The starting design was an 83-residue minibinder that laid two helices against a transcriptional regulator from Eubacteriales.

Starting binder: SVRERLERLRELFIDLIHEAIQILRKKGMSVKESQEFLDEFIAGYEAAQREIEEAGEGGEEEFDFDAFVRNGNKIIERIRKAQ

Target: MLKNLINERKKTGLTQKGLAVTLGITERHYQSIEAGTSDGSVALWKALSKMFNCTIDYLLEQVAENHLTK

Computed backbone of the complex, before any changes:
């Protein structure tokens, strides 16, 4: 699951439905993108990058669980 | 065409919501307050989409993109004044 994308969305208060509407896709498709089970188009990632003012690489990363150093 | 008008609407909307999100972040708005403003943006966009779709290809009158942008800018002004 794409933890950075999910966190950026939650920080704004946008719903998955609201983002799906904005992106011109179904809510189910957007949910699959956040889950990491759908790849999404280049156009979709450019839109998300602009909306959240983040790099696409950042949005695509799955942040590791909180593994504190020793 | 309907598709061309919907594409233009989405481009305008993404520009507006990008600006809104940047201002909301800069002001440190709570998630709840941000959600209220952004829900208003989304509702206006959905209404505009329906208007374009209902006019169809036979609706020769241009969708009023200037009014859509003015309404979005009103929301942005309210965000600027919220603190």
């Amino acid at each position: 699951m794409l933890k950075n994308l999910i966190n950026e969305r939650k920080k704004t208060g946008l719903t998955q439905k609201g983002l799906a509407v904005t992106l011109g896709i179904t809510e189910r498709h957007y949910q699959s993108i956040e889950a990491g089970t759908s790849d999404g188009s280049v156009a979709l990632w450019k839109a998300l990058s602009k909306m959240f003012n983040c790099t696409i690489d950042y949005l695509l990363e799955q942040v590791a669980e909180n593994h504190l150093t020793k | 065409s309907v598709r061309e008008r919907l594409e233009r609407l989405r481009e305008l909307f993404i520009d507006l919501i990008h600006e809104a999100i940047q201002i909301l972040r800069k002001k440190g708005m709570s998630v709840k307050e941000s959600q209220e403003f952004l829900d208003e943006f989304i509702a206006g966009y959905e209404a505009a989409q329906r208007e374009i779709e209902e006019a169809g290809e036979g609706g020769e009158e241009e969708f009023d993109f200037d009014a859509f942008v003015r309404n979005g800018n009103k929301i942005i002004e309210r965000i600027r004044k919220a603190q």

Along the binder's first helix, F13, I17 and I21 rested on target T22, M51 and T12, respectively, while I14, D15 and H18 gathered around target K50. Binder R25 paired with target E8 and hydrogen-bonded to the backbone of target F52. The second helix, from V31 to E46, followed the target from K11 to V21. All structures and shifts in binding described here came from computation, and none was checked by experiment. Each candidate was built on, and compared with, the best design so far, called the template.

The first candidate carried F13D and Q35E, which sharply lowered predicted binding. Binder F13 had covered target T22, and Q35 had met target G13. With both positions acidic, the binder could not be placed reliably, so the damage could not be traced to either.

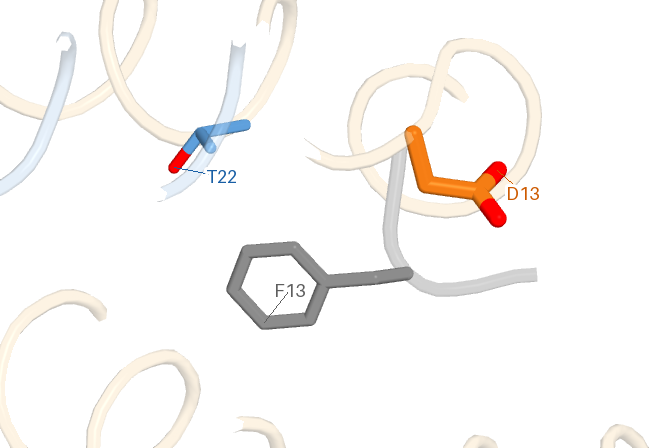
F13D beside target T22, with the variant overlaid on the template's pose, the old side chain gray, the new one orange and the target residue blue. Dashes in these pictures mark polar contacts in a single prediction; only those that persist from model to model count as bonds in the text.

The computed outcome of I14L, H18F and I21T was a loss of engagement. Binder L14 left target K50 and only grazed T22. F18 lay against target K50 and M51 but lacked histidine's hydrogen bond, while T21 still met target T12. Binder Q22 gained a hydrogen bond, but losing the D15 salt bridge to target K50 and the I17 contact with target M51 may have outweighed it.

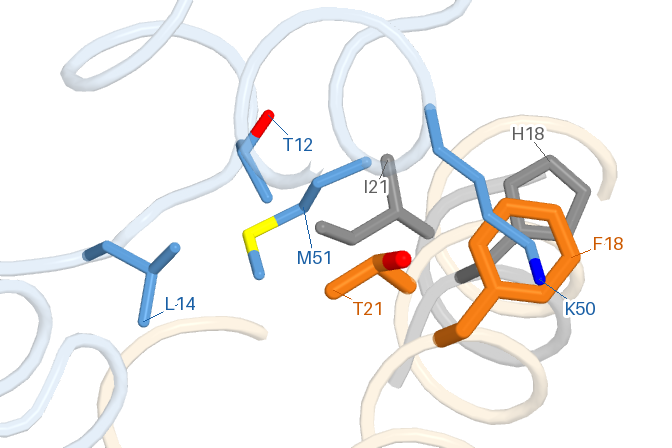
H18F and I21T among target T12, L14, K50 and M51.

Next came I17R, S34Q and L38A, and the modelled hold was far looser. Binder I17 had leaned on target M51, and L38 on target T12 and L14, whereas S34 had hardly reached the target. No dependable pose emerged, perhaps because one hydrophobic contact was given a charge and the other cut short.

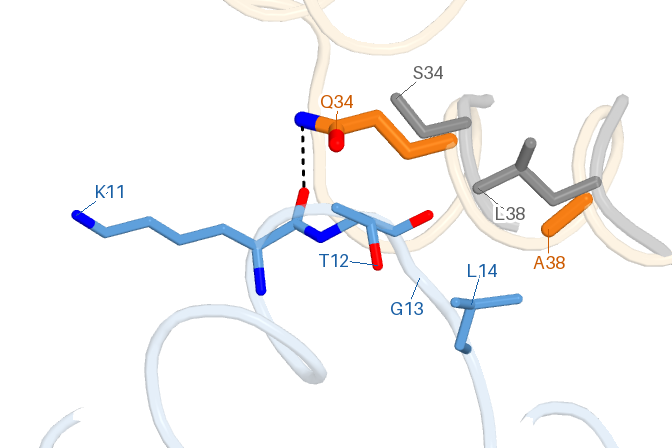
L38A and S34Q near target K11, T12, G13 and L14.

Together, I21H and R25L greatly reduced predicted binding. The binder's placement became uncertain. Leucine could supply neither the salt bridge to target E8 nor the hydrogen bond to target F52, and histidine was plausibly a poor substitute for isoleucine against target T12.

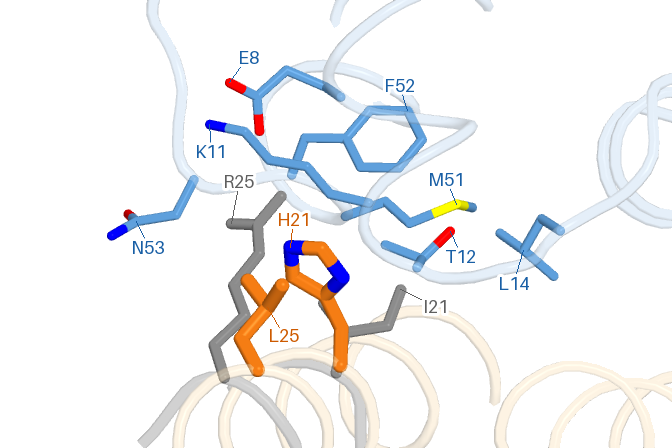
I21H and R25L with target E8, T12, M51 and F52.

For F13Y and Y45F, the computed result was essentially no change. Binder Y13 added a hydrogen bond to target T22, and F45 stayed against target V21. Both rings kept their contacts, suggesting that the hydroxyls mattered little, although opposing effects could have cancelled. The starting design remained the template.

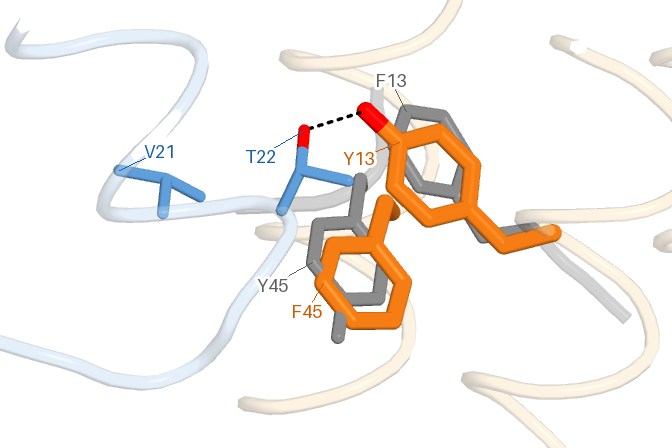
Y45F and F13Y beside target V21 and T22.

With F13G, I14A and R25Y, the expected grip became much weaker. Binder A14 still reached target K50, but G13 gave up target T22, and Y25 kept none of arginine's links to target E8 and F52. New packing by binder D15, I17 and H18 apparently could not compensate.

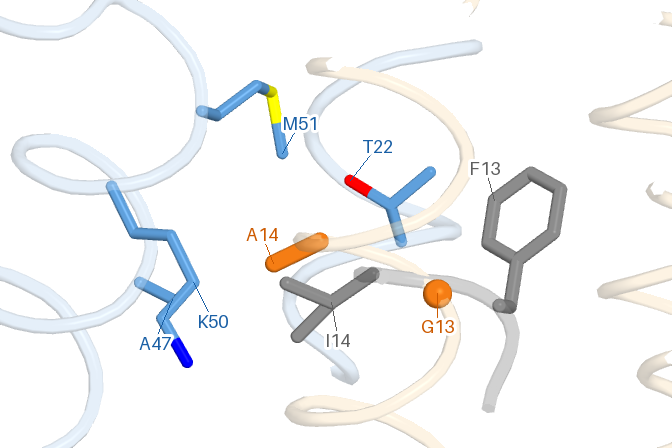
I14A and F13G with target T22, A47, K50 and M51.

The pair H18A and L38N raised predicted binding. Binder A18 lost histidine's hydrogen bond but nestled against target K50 and M51. Binder Q22 now bonded to the K50 backbone and I21 reached M51, although I14 left K50. On the second helix, N38 hydrogen-bonded to the backbone of target T12 while still touching L14. The smaller alanine may have let the helix settle, but neither substitution was tested alone. Both entered the template.

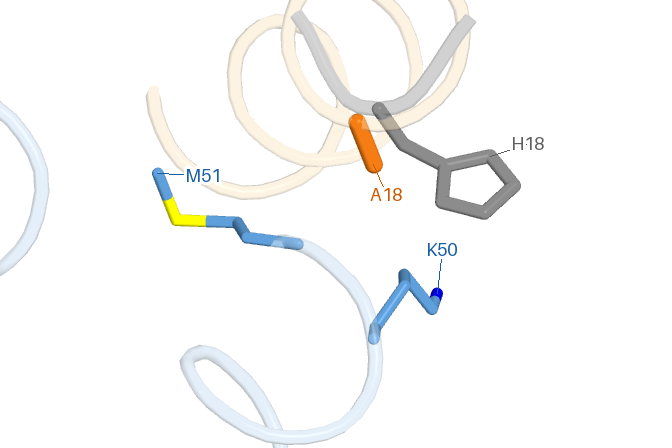
H18A next to target K50 and M51.

The modelled outcome of K26A, V31P and N38L was about level with the template. Binder position 26 stayed out of contact, P31 met target K11 more fully than valine had, and L38 exchanged the hydrogen bond for packing against target T12. This hinted that either leucine or asparagine could serve at position 38. The substitutions were not kept.

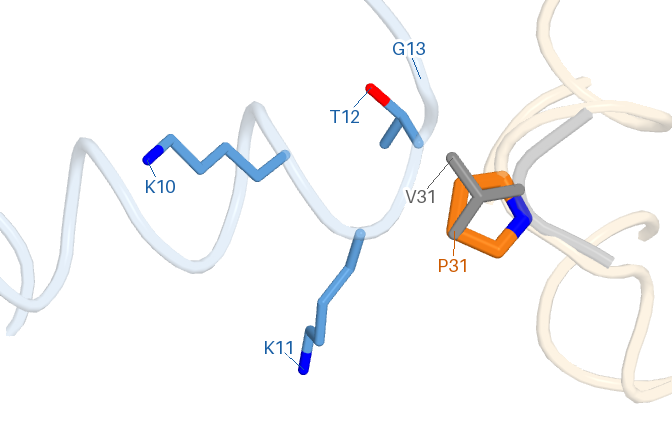
V31P near target K10, K11, T12 and G13.

When V31P was paired with L24K, the predicted hold was neither tighter nor looser. Binder P31 again met target K11, and K24 brushed target T12. Binder S34 and N38 gained hydrogen bonds to the backbone of target T12 and G13, respectively, while Q22 lost its bond to target K50. The template stayed as it was.

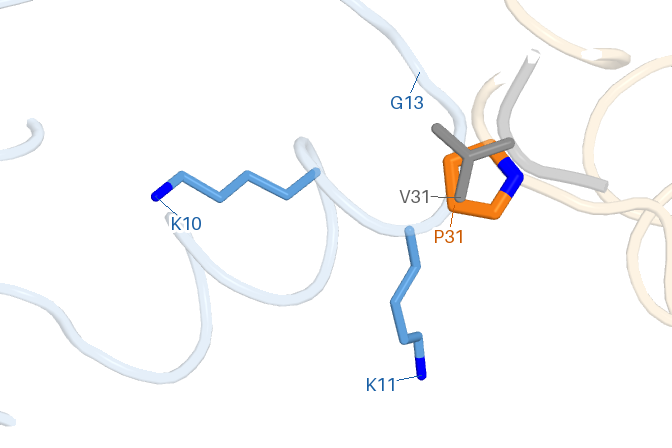
V31P beside target K10, K11 and G13.

Combining F13L, I42N and E46G lowered computed binding steeply. The replaced residues had covered target T22, G18 and V21, along one helix, and the candidate had no trustworthy pose. Asparagine removed hydrophobic surface and glycine may have destabilized the binder's helix, but their shares could not be separated.

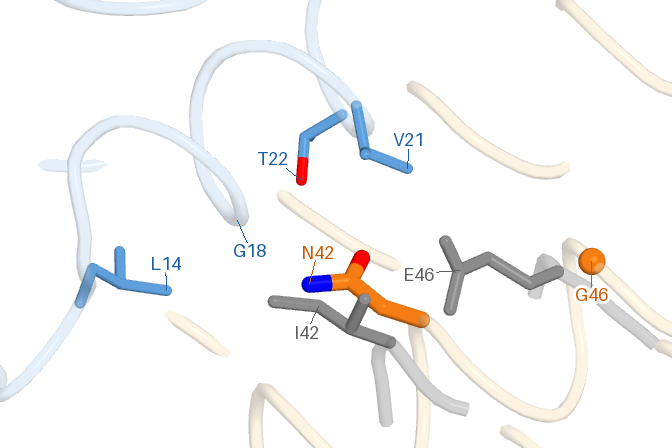
I42N and E46G overlaid on the template's pose, with target L14, G18, V21 and T22.

The predicted result of I21W and S34Y was a large loss. Binder W21 touched target L14 and F52 as well as T12 and M51, and Y34 settled against T12. The added contacts did not explain the decline, though the large rings may have crowded this patch.

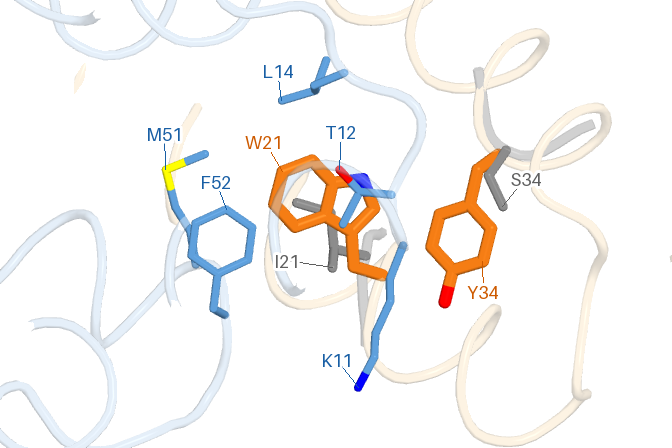
I21W and S34Y among target T12, L14, M51 and F52.

After F13V, I42L and E46K, the modelled hold was looser. Binder L42 and K46 preserved the contacts with target G18 and V21, but the shorter V13 scarcely reached target T22. Binder R10 and Y45 picked up contact with that threonine, while Q22 lost its hydrogen bond to target K50. Reduced coverage from position 13 was one possible cause.

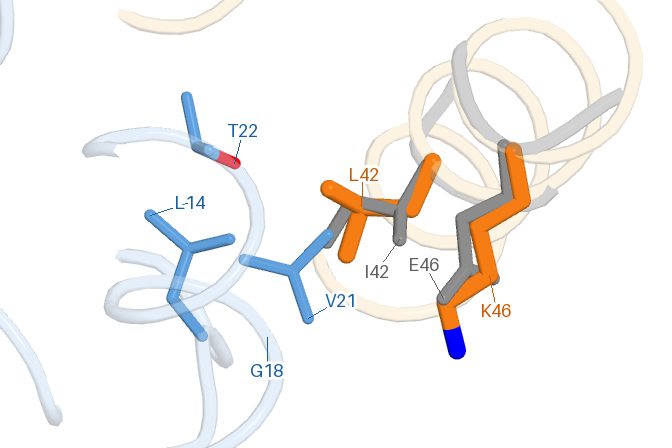
I42L and E46K near target L14, G18, V21 and T22.

The substitutions L24K, Q35R and G44L increased predicted binding. Binder K24 skimmed target T12, R35 took over glutamine's contact with target G13, and L44 made no lasting contact. Elsewhere, binder I21 reached target F52, S34 and N38 bonded to the backbone of target T12 and G13, and R25 no longer sat near the like charge of target K11. Binder Q22 lost its hydrogen bond and E46 left target V21. The same S34 and N38 bonds had appeared earlier without a net gain, so they were probably not the whole explanation. This candidate became the template.

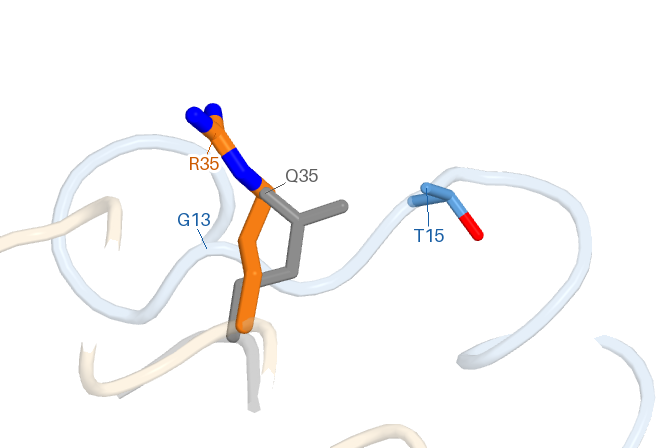
Q35R beside target G13 and T15.

The computed outcome of L9A, F13L and V31P was an improvement. Binder A9 stayed off the target, L13 maintained contact with target T22, and P31 rested on target K11. Binder R10 shifted from target L23 to T22 and G24, while R25 and R35 lost packing against target F52 and G13. Since F13L and V31P had both appeared in candidates that brought no gain, the source of the benefit was unclear. All three were carried forward.

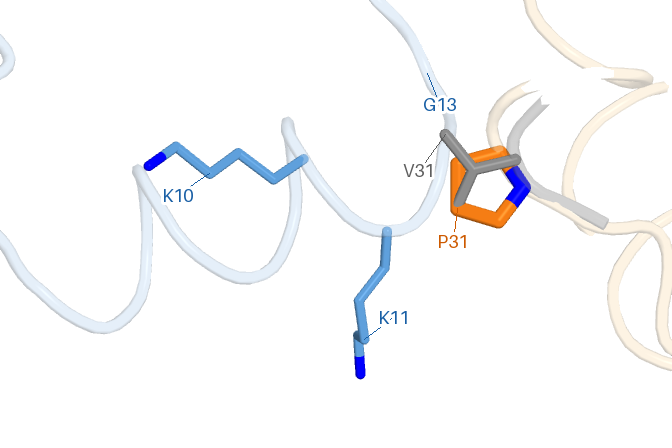
V31P with target K10, K11 and G13.

With R10N, I42Y and Y45L, the expected grip weakened. Binder N10 traded arginine's packing for hydrogen bonds to the backbone of target V21 and T22. Y42 reached target L14 as well as G18, and L45 remained on target V21. These contacts offered no clear reason for the decline, though a new hydrogen bond does not always repay the cost of displacing water.

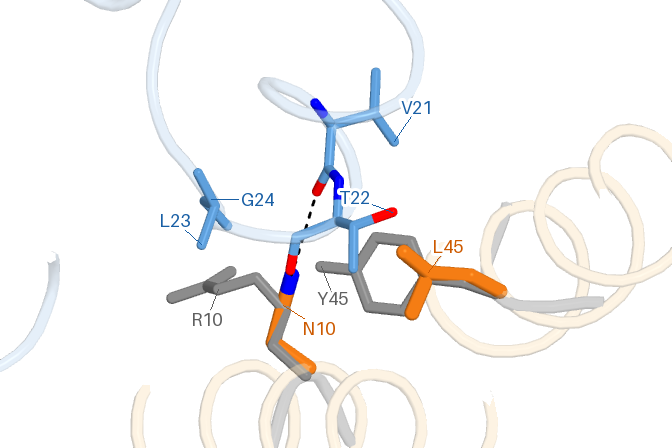
R10N and Y45L near target V21, T22, L23 and G24.

Introducing D15R, I21F and I42H cut predicted binding severely. Binder R15 replaced the salt bridge to target K50 with a probable repulsion. F21, like tryptophan before it, extended to target L14 and may have been too bulky. Binder H42 hydrogen-bonded to target T22 and the G18 backbone, and binder I14 moved from target A47 to M51, without rescuing the candidate.

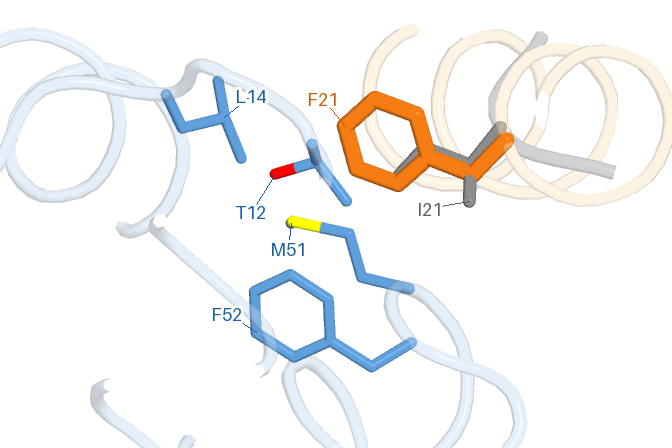
I21F among target T12, L14, M51 and F52.

The best design overall carried L9A, F13L, H18A, L24K, V31P, Q35R, L38N and G44L. It was predicted to bind far better than the starting design, and its interface was modelled with confidence.

Final binder: SVRERLERARELLIDLIAEAIQIKRKKGMSPKESREFNDEFIALYEAAQREIEEAGEGGEEEFDFDAFVRNGNKIIERIRKAQ

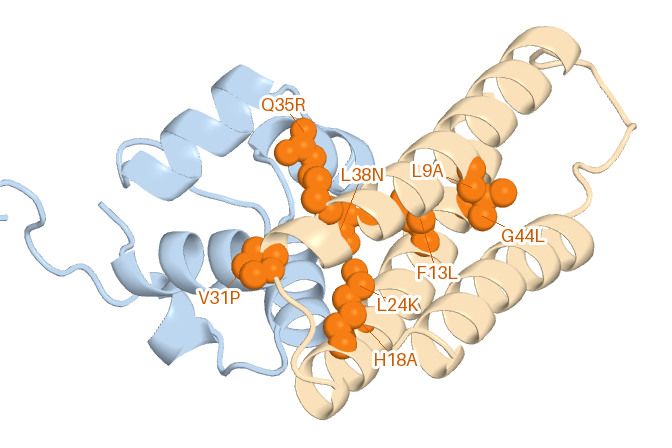
The whole final complex, with the target pale blue, the binder pale orange and side chains that differ from the start as orange spheres.

For this target, the predictions favored a compact nonpolar center flanked by complementary charges. Binder I17, A18 and I21 covered the patch formed by target T12, K50, M51 and F52, with I14 against target A47. On either side, an acid at binder position 15 paired with target K50, and an arginine at 25 engaged target E8 and the F52 backbone. Small polar side chains at binder 34 and 38 bonded to the backbone of target T12 and G13, although leucine also seemed acceptable at 38, and P31 met target K11. The target stretch from G18 to G24 was covered by binder R10 and by sizeable hydrophobic or aromatic residues at 13, 42 and 45.

The predictions disfavored candidates that put aromatic or polar residues at binder 21, added charge at 17, reversed the charge at 15, removed R25, or made position 13 small or acidic. Because substitutions always came in groups, each of these preferences remained an inference, but extra contacts or hydrogen bonds alone were a poor guide to better predicted binding.